Q: The target is a bacterial DUF4258 domain-containing protein, or possibly one domain of it: MKIKFSFHAIERIKERGIEKSIIFDAIASPDKMETSSVKSDRFLFKKIYFNLQHKRDHLLIIVCEKEEDVLKVITIIDTSKISKHF

The starting nanobody, numbered sequentially along its chain: QVQLVESGGGLVQAGGSLRLSCAASGRLSSYLALGWFRQAPGKERDIVAAILNGDDDTYYADSVKGRFTISRDNAKNTVYLQMNSLKPEDTAVYYCNAARLDSPTGRFYTSWGQGTQVTVSS

Modelled complex:
Amino acid sequence: MKIKFSFHAIERIKERGIEKSIIFDAIASPDKMETSSVKSDRFLFKKIYFNLQHKRDHLLIIVCEKEEDVLKVITIIDTSKISKHF
Amino acid sequence: QVQLVESGGGLVQAGGSLRLSCAASGRLSSYLALGWFRQAPGKERDIVAAILNGDDDTYYADSVKGRFTISRDNAKNTVYLQMNSLKPEDTAVYYCNAARLDSPTGRFYTSWGQGTQVTVSS
């Protein structure tokens, strides 16, 4: 299965200043991976990481949709509200 | 389900080279991500290099950029890490990693090899 990033996801990663190491680590070794209860072709990669700018742990959520043999990264969410979203 | 076997580690002097290999039990083109991680004594396991399947996206840790090269051979189902200009700080156990999303079930699998020791003497 291939993974591809949408233009929107790339722009969100740049805007949030998420290092490439954290993106690749979240896909290769997520802390949690979920399917959406509402949309079965939607997948969430969740990774807790230390955010250097804010000097605290954040939760990175990589939001994907599966289309045939492609997993498309639609967007990312980066939040300090770990317990609410993990 | 997926077995990964690393080889090619050993003892080498600073400035030397090693090539690590990771043989996979399945087709490499079926994985979302393939990578090398390392763990030095008393430290957390860290990502060294990775390939995402699809966009030729590769990642290298800043500490290895320009010295290490990740590659794959789909015909041999093998992932490689070419390590040049080795430093004592590169001393660690190196692990191969593969991530797969099983399409029929929607289940995600992360597989790790047993690791291969790389020791770089000064």
């Amino acid at each position: 299965m291939k993974i591809k990033f949408s233009f929107h996801a790339i722009e969100r990663i740049k805007e949030r200043g998420i290092e490439k190491s954290i993106i690749f680590d979240a896909i290769a070794s997520p802390d949690k991976m979920e399917t959406s209860s509402v949309k079965s072709d939607r997948f969430l990669f969740k990774k807790i990481y230390f955010n250097l700018q804010h000097k605290r742990d954040h939760l990175l959520i990589i939001v994907c949709e599966k289309e045939e043999d492609v997993l498309k990264v639609i967007t990312i969410i980066d939040t300090s509200k770990i317990s609410k979203h993990f | 389900q997926v077995q990964l076997v690393e080889s090619g580690g050993g003892l080498v002097q600073a400035g030397g080279s090693l090539r690590l290999s990771c043989a996979a039990s399945g087709r490499l083109s079926s994985y979302l991500a393939l990578g090398w991680f390392r763990q030095a004594p008393g430290k957390e396991r860290d990502i060294v290099a990775a390939i995402l399947n699809g966009d030729d996206d590769t990642y290298y840790a800043d500490s290895v950029k320009g010295r290490f090269t990740i590659s794959r051979d789909n015909a041999k189902n093998t992932v490689y890490l070419q390590m040049n200009s080795l430093k004592p700080e590169d001393t660690a156990v190196y692990y191969c990693n593969a991530a797969r999303l099983d399409s029929p079930t929607g289940r995600f699998y992360t597989s790790w090899g047993q690791g291969t020791q790389v020791t770089v003497s000064s």

A: Every structure and change in binding here is a computed prediction, unconfirmed by measurement.

Q: What's the verdict on L32D/G54S/L101R?

A: Unfavourable: predicted binding is far weaker, with no reliable pose. The binder's Leu32, in CDR1, and Leu101, in CDR3, both rest on target Met1 and Leu71, reaching target Phe45 and Phe43 respectively. Burying charges in that greasy patch is probably costly, though the CDR2 swap at Gly54 could contribute. The start remains the working design.

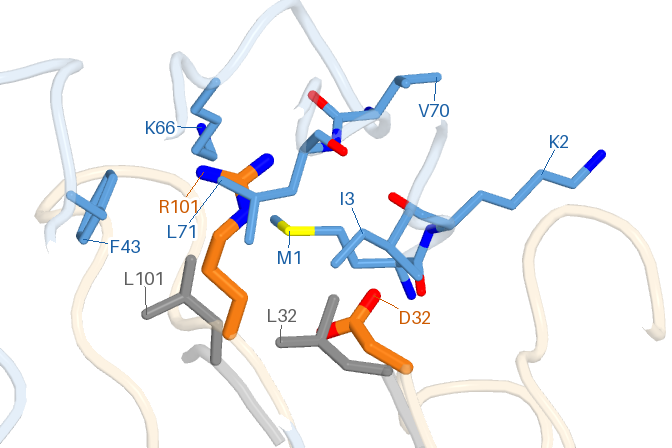
L101R and L32D overlaid on the earlier pose near target Met1, Phe43 and Leu71, with old side chains gray, new ones orange and target residues blue. Each close-up shows one of several predicted models, with close polar atoms joined by dashes; the description keeps to bonds found in a majority of the models.

Q: Does N53D/A99N help or hurt?

A: It hurts badly in the prediction, leaving no dependable pose. In CDR2, Asn53 hydrogen-bonds to the backbone of target Met1 and pairs backbones with target Ile3. Aspartate lacks its side-chain hydrogen-bond donor. In CDR3, Ala99 sits against target Ala28, where asparagine may be too large and polar.

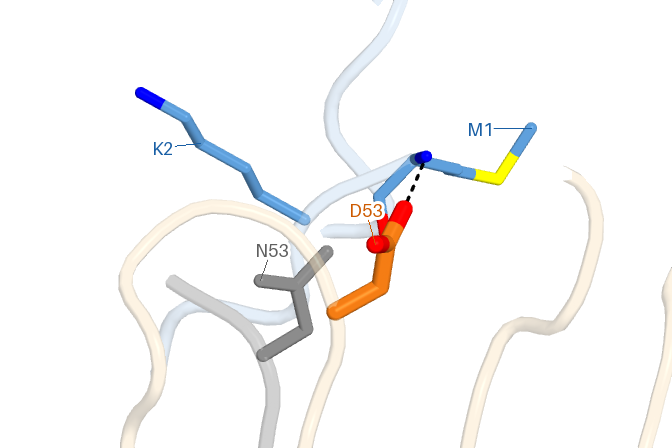
N53D beside target Met1 and Lys2.

Q: Quick question: does L32I/L52F make the binder bind the target better?

A: No, it is predicted to bind far worse, and its placement is uncertain. Leu52, in CDR2, nestles among target Ile3, Phe5, Phe24 and Ile27, where a rigid ring may not fit. Position 32 stays hydrophobic but changes shape, and the two effects can't be separated.

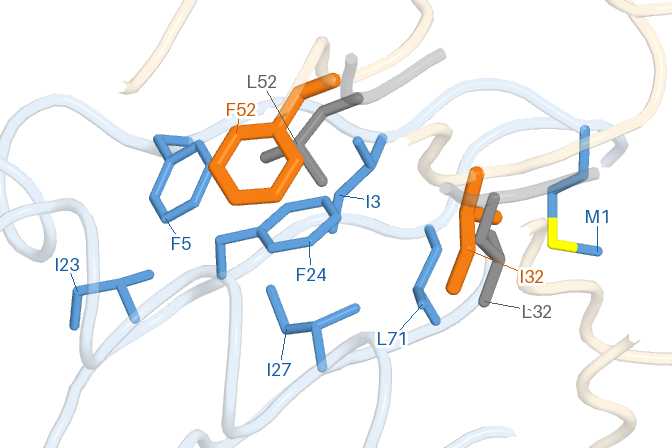
L52F and L32I among target Met1, Ile3, Phe5, Phe24 and Ile27.

Q: What's the verdict on Y31R/Y59E?

A: Strongly unfavourable for modelled binding, with no trustworthy pose. Tyr31, in CDR1, only grazes target Met1, but Tyr59, in CDR2, lies along the target helix at Lys20, Ser21 and Phe24. Glutamate might seem to suit the lysine, yet it probably gives poor cover to the phenylalanine.

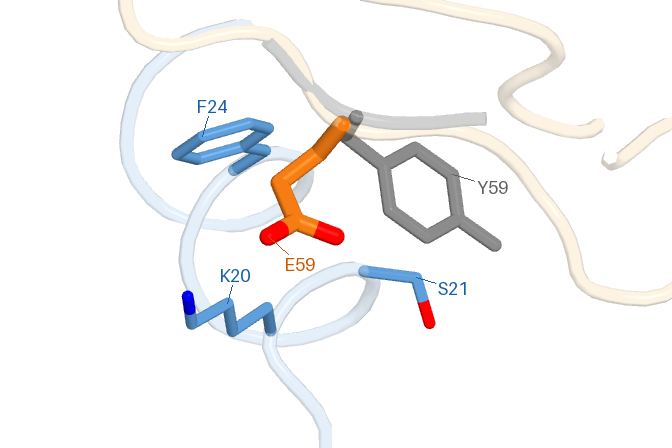
Y59E by target Lys20, Ser21 and Phe24.

Q: Does S29R/L32A help or hurt?

A: It hurts: computed binding falls sharply and no convincing pose emerges. Alanine is probably too short to replace Leu32 against target Met1, Phe45 and Leu71. The binder's Ser29 merely brushes target Met1, though a bulky arginine there could also disturb CDR1.

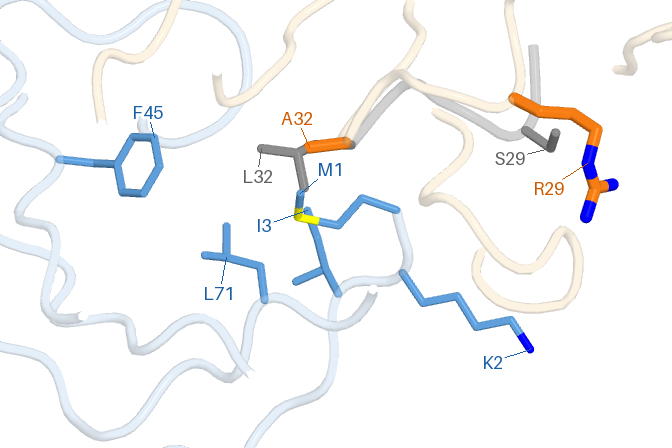
L32A and S29R near target Met1, Phe45 and Leu71.

Q: Does L32F/A50L/F108L make it bind better?

A: No, predicted binding is much worse, without a credible pose. All three positions stay hydrophobic, which suggests that shape matters too. Larger side chains may crowd position 32 and the spot where Ala50 meets target Phe24, while CDR3 gives up the Phe108 ring that covers target Pro30, Met33 and Phe45.

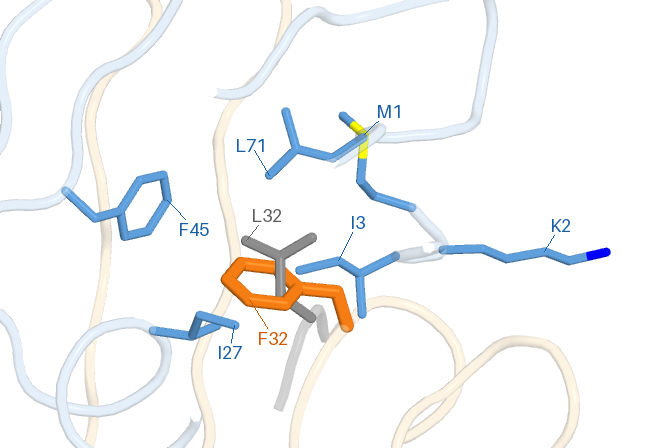
L32F among target Met1, Ile27, Phe45 and Leu71.

Q: What's the verdict on L32F/L52V/T110G?

A: Unfavourable, with far weaker expected binding and an unresolved pose. Phenylalanine may again crowd position 32, while valine shortens the reach of position 52 toward target Ile3 and Phe5. Thr110 only skims target Ala28 and Pro30, but glycine could loosen CDR3.

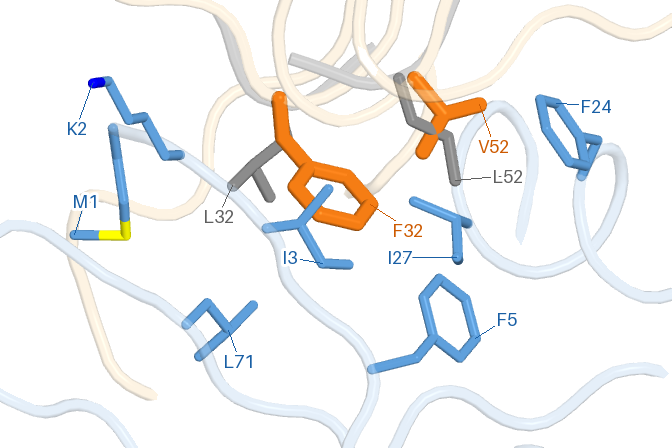
L32F and L52V overlaid on the earlier pose near target Met1, Ile3, Phe5 and Phe24.

Q: Does N53P/G54A/Y59P help or hurt?

A: It hurts greatly, as modelled, and the binder finds no clear position. Proline has no backbone NH and restricts the chain, so it may break the pairing of Asn53 with target Ile3. The second proline removes Tyr59's ring from the target helix, and alanine further constrains CDR2.

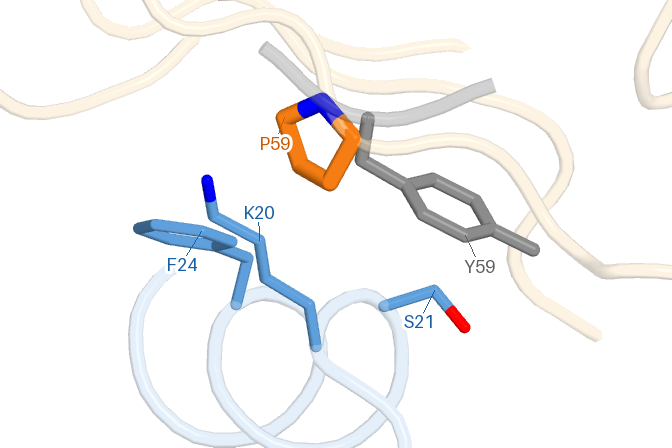
Y59P near target Lys20, Ser21 and Phe24.

Q: Does N53L/L101T improve binding?

A: No, computed binding is far worse, again with no reliable pose. Leucine cannot make Asn53's side-chain hydrogen bond to target Met1. Threonine is shorter and more polar than Leu101, so it probably covers target Phe43 and Leu71 less well. Either loss could be responsible.

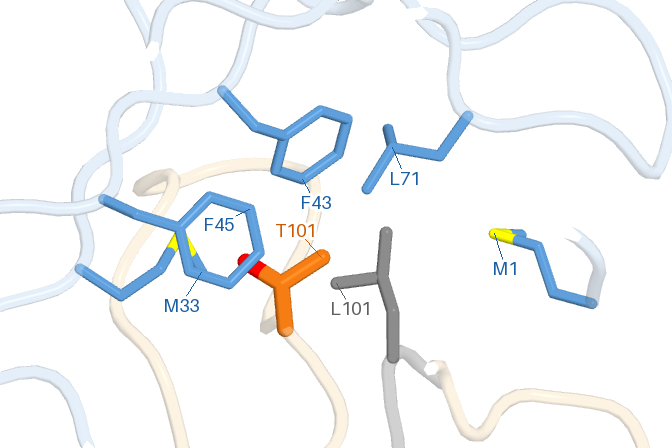
L101T overlaid on the earlier pose near target Met1, Phe43 and Leu71.

Q: What's the verdict on L34M/T110D?

A: Very unfavourable for predicted binding, with the pose left uncertain. Leu34 has no lasting contact with the target and Thr110 has little, so contacts don't explain this. Methionine might alter the nanobody's core, or aspartate might sit poorly near target Ala28. The start is still the working design.

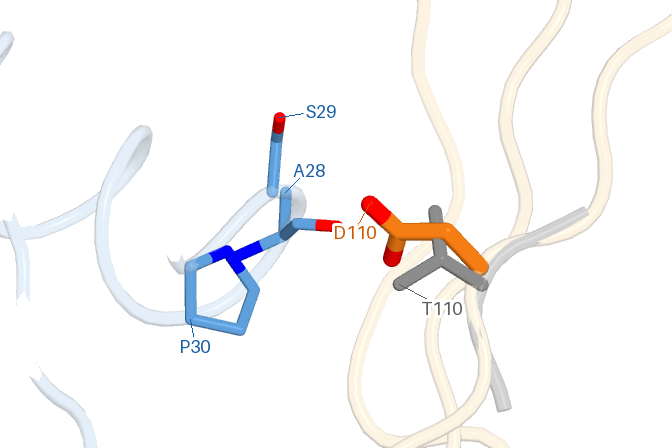
T110D overlaid on the earlier pose by target Ala28, Ser29 and Pro30.

Q: Does Y31N/S103Y help or hurt?

A: It hurts, with weaker modelled binding. Ser103, in CDR3, hydrogen-bonds to target Lys66, whereas tyrosine just leans on that lysine and target Met1. The added packing may not repay the lost bond. Position 31 hardly meets the target before or after, but its swap can't be excluded.

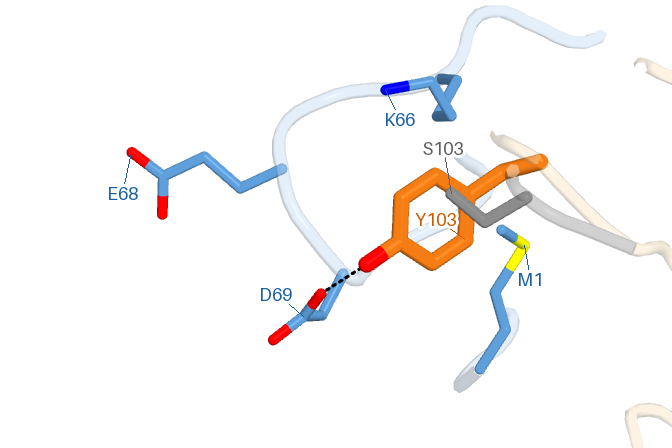
S103Y near target Met1, Lys66, Glu68 and Asp69.

Q: Does G106N/R107K make it bind better?

A: Yes, predicted binding goes up, and this candidate becomes the working design. Gly106, in CDR3, only brushes target Met33, Thr35 and Phe43. Asparagine rests on that phenylalanine and hydrogen-bonds to target Lys66, plausibly outweighing the loss of binder Asp55's packing on target Lys4. Position 107 makes no persistent contact either way, so asparagine is the likelier contributor, though it isn't tested alone.

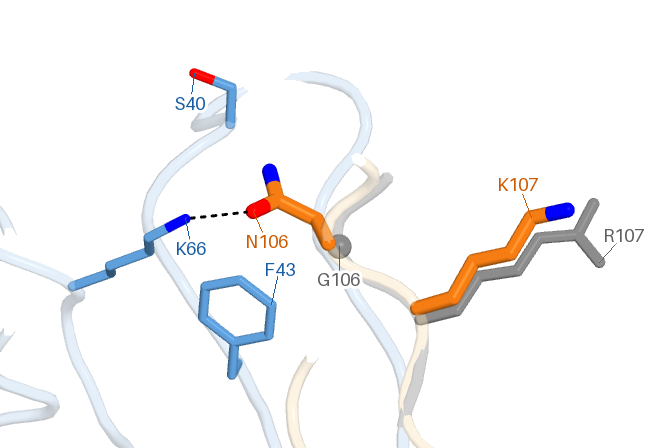
G106N and R107K near target Ser40, Phe43 and Lys66.

Q: What's the verdict on A33I/L101I/T110S?

A: Favourable: expected binding improves, and all three swaps join the working design. In CDR1, Ala33 reaches only target Ala28, while isoleucine also meets Phe24 and Ile27, apparently filling spare room along the target helix. Ile101 keeps leucine's partners, and Ser110 gains a hydrogen bond to the backbone of target Ala28. The gain belongs to the set, and comes despite binder Leu52 losing target Ile27 and binder Asp57 losing target Phe24.

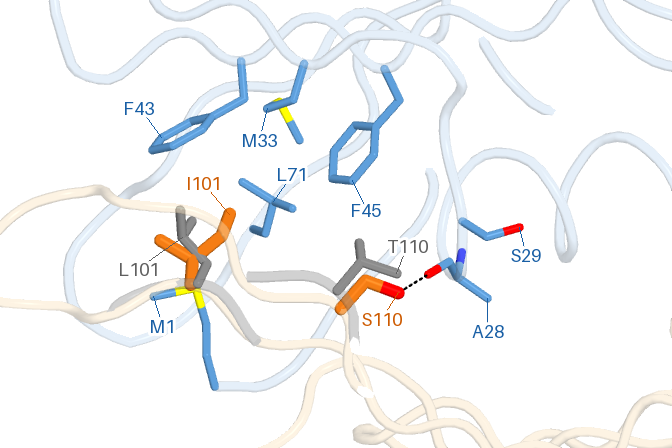
L101I and T110S near target Met1, Ala28, Phe43 and Leu71.

Q: Does L28V/Y31I/P104R help or hurt?

A: It hurts predicted binding, so these swaps are dropped. None of the three positions has much target contact, before or after. However, the backbone hydrogen bond from binder Ser30 to target Met1 disappears, as does Asn53's packing on target Lys2. The swaps may act indirectly, by reshaping the loops.

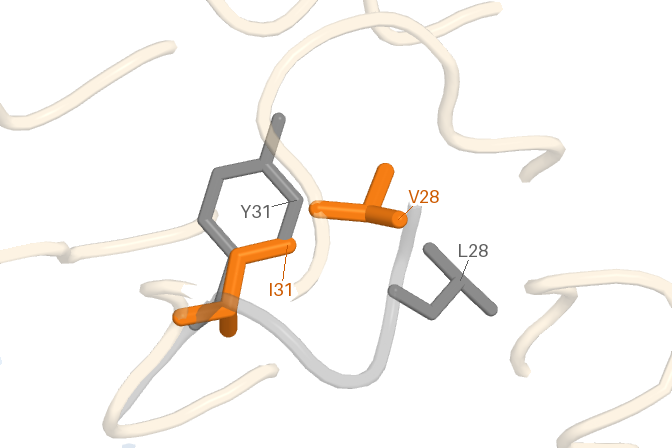
Y31I and L28V, with no target residue close enough to be drawn.

Q: Does L32I/Y59I make it bind better?

A: Yes, modelled binding rises, and both swaps are carried forward. By now Leu32 touches target Met1 and Leu71; isoleucine keeps Met1 and trades Leu71 for Ile27 and Phe45. Ile59 retains tyrosine's contacts with target Lys20, Ser21 and Phe24, so a ring seems unnecessary there. In the framework, Ile47 gains contact with target Asp25, while Asp62 comes near the like-charged target Glu19. The earlier loss with L32I may therefore reflect its partner L52F, or the different surrounding residues.

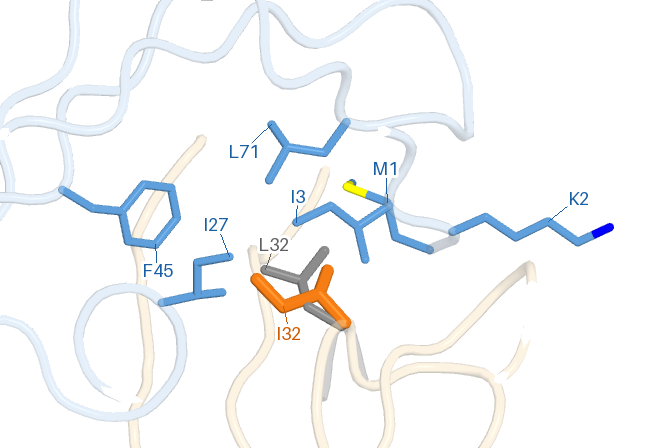
L32I among target Met1, Ile27, Phe45 and Leu71.

Q: What's the verdict on I101F/S110D?

A: Unfavourable: computed binding is far weaker, and the binder shifts. Position 101 leaves target Met1, Phe43 and Leu71 for Lys20 and Ile23. Asp110 forms a salt bridge with target Lys14 in place of serine's bond to target Ala28. Binder Ile32 loses target Ile27 and Phe45, and binder Ser29 loses its backbone bond to target Met1. The new contacts probably reflect displacement, with the ring, the charge or both fitting the original site poorly.

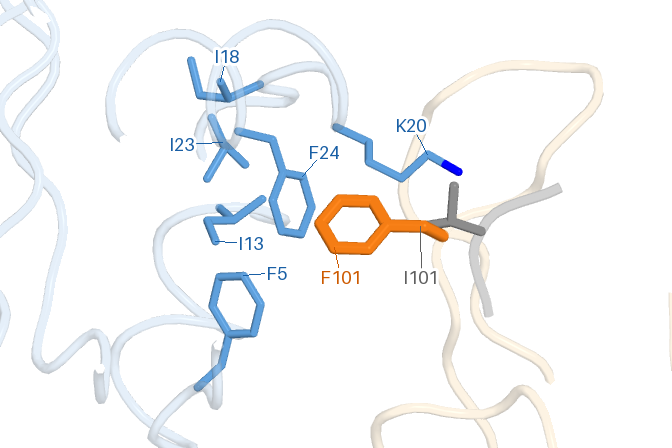
I101F, with the old binder overlaid on the new pose, near target Phe5, Lys20, Ile23 and Phe24.

Q: Does Y31I/L52M help or hurt?

A: It hurts, with weaker predicted binding. Met52 keeps target Ile3 and Phe24 but misses Phe5, which leucine reaches. Binder Ile32 also loses target Ile27 and Phe45, and Ala50 loses target Phe24, although Ile101 picks up target Lys66. Leucine's branched shape may seat this region better. Position 31 still only grazes target Met1, but every candidate replacing Tyr31 fares worse, so it may matter indirectly.

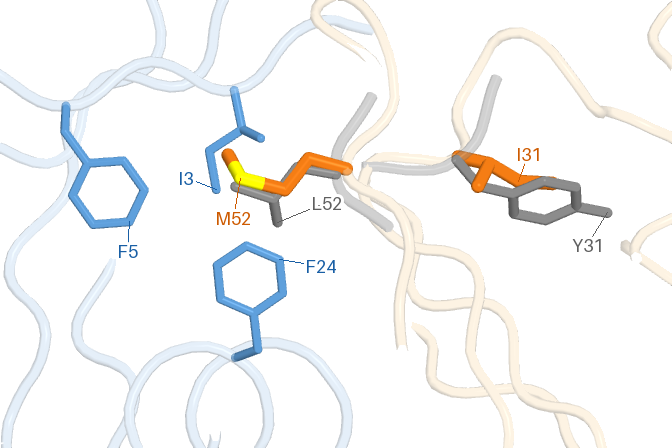
L52M and Y31I, with target Ile3, Phe5 and Phe24.

Q: Which design comes out best overall?

A: The working design carrying L32I/A33I/Y59I/L101I/G106N/R107K/T110S. Its modelled interface is confident, and it is predicted to bind far better than the start: QVQLVESGGGLVQAGGSLRLSCAASGRLSSYIILGWFRQAPGKERDIVAAILNGDDDTIYADSVKGRFTISRDNAKNTVYLQMNSLKPEDTAVYYCNAARIDSPTNKFYSSWGQGTQVTVSS

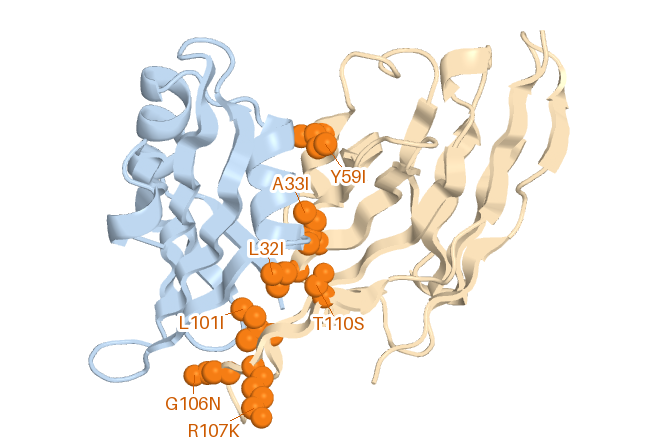
The whole final complex, with the target pale blue, the binder pale orange and side chains that differ from the start as orange spheres.

Q: What does this target want from a binder?

A: The predictions favour branched aliphatic side chains on its hydrophobic surface. Binder Ile32 and Ile101 cover the patch around target Met1, Phe43, Phe45 and Leu71, and Leu52 fits among target Ile3, Phe5 and Phe24. Ile33 and Ile59 lie along the target helix beside the small Ala50 and Ala99, while Phe108 supplies a ring against target Pro30, Met33 and Phe45.

Around that core, they favour compact hydrogen-bonding residues: Asn53 at the target's N-terminal backbone, Ser103 and Asn106 at target Lys66, and Ser110 at the backbone of target Ala28. In the final model, Asn106 also bonds to target Asp41, and binder Asp57 forms a salt bridge with target Lys20.

They disfavour charges, rings or shortened side chains at binder positions 32 and 101, replacing Leu52 or Asn53, prolines in CDR2, and aspartate at 110. Even lightly contacting loop residues such as Tyr31 deserve caution. Since every candidate combines swaps, these preferences are inferences from groups of changes.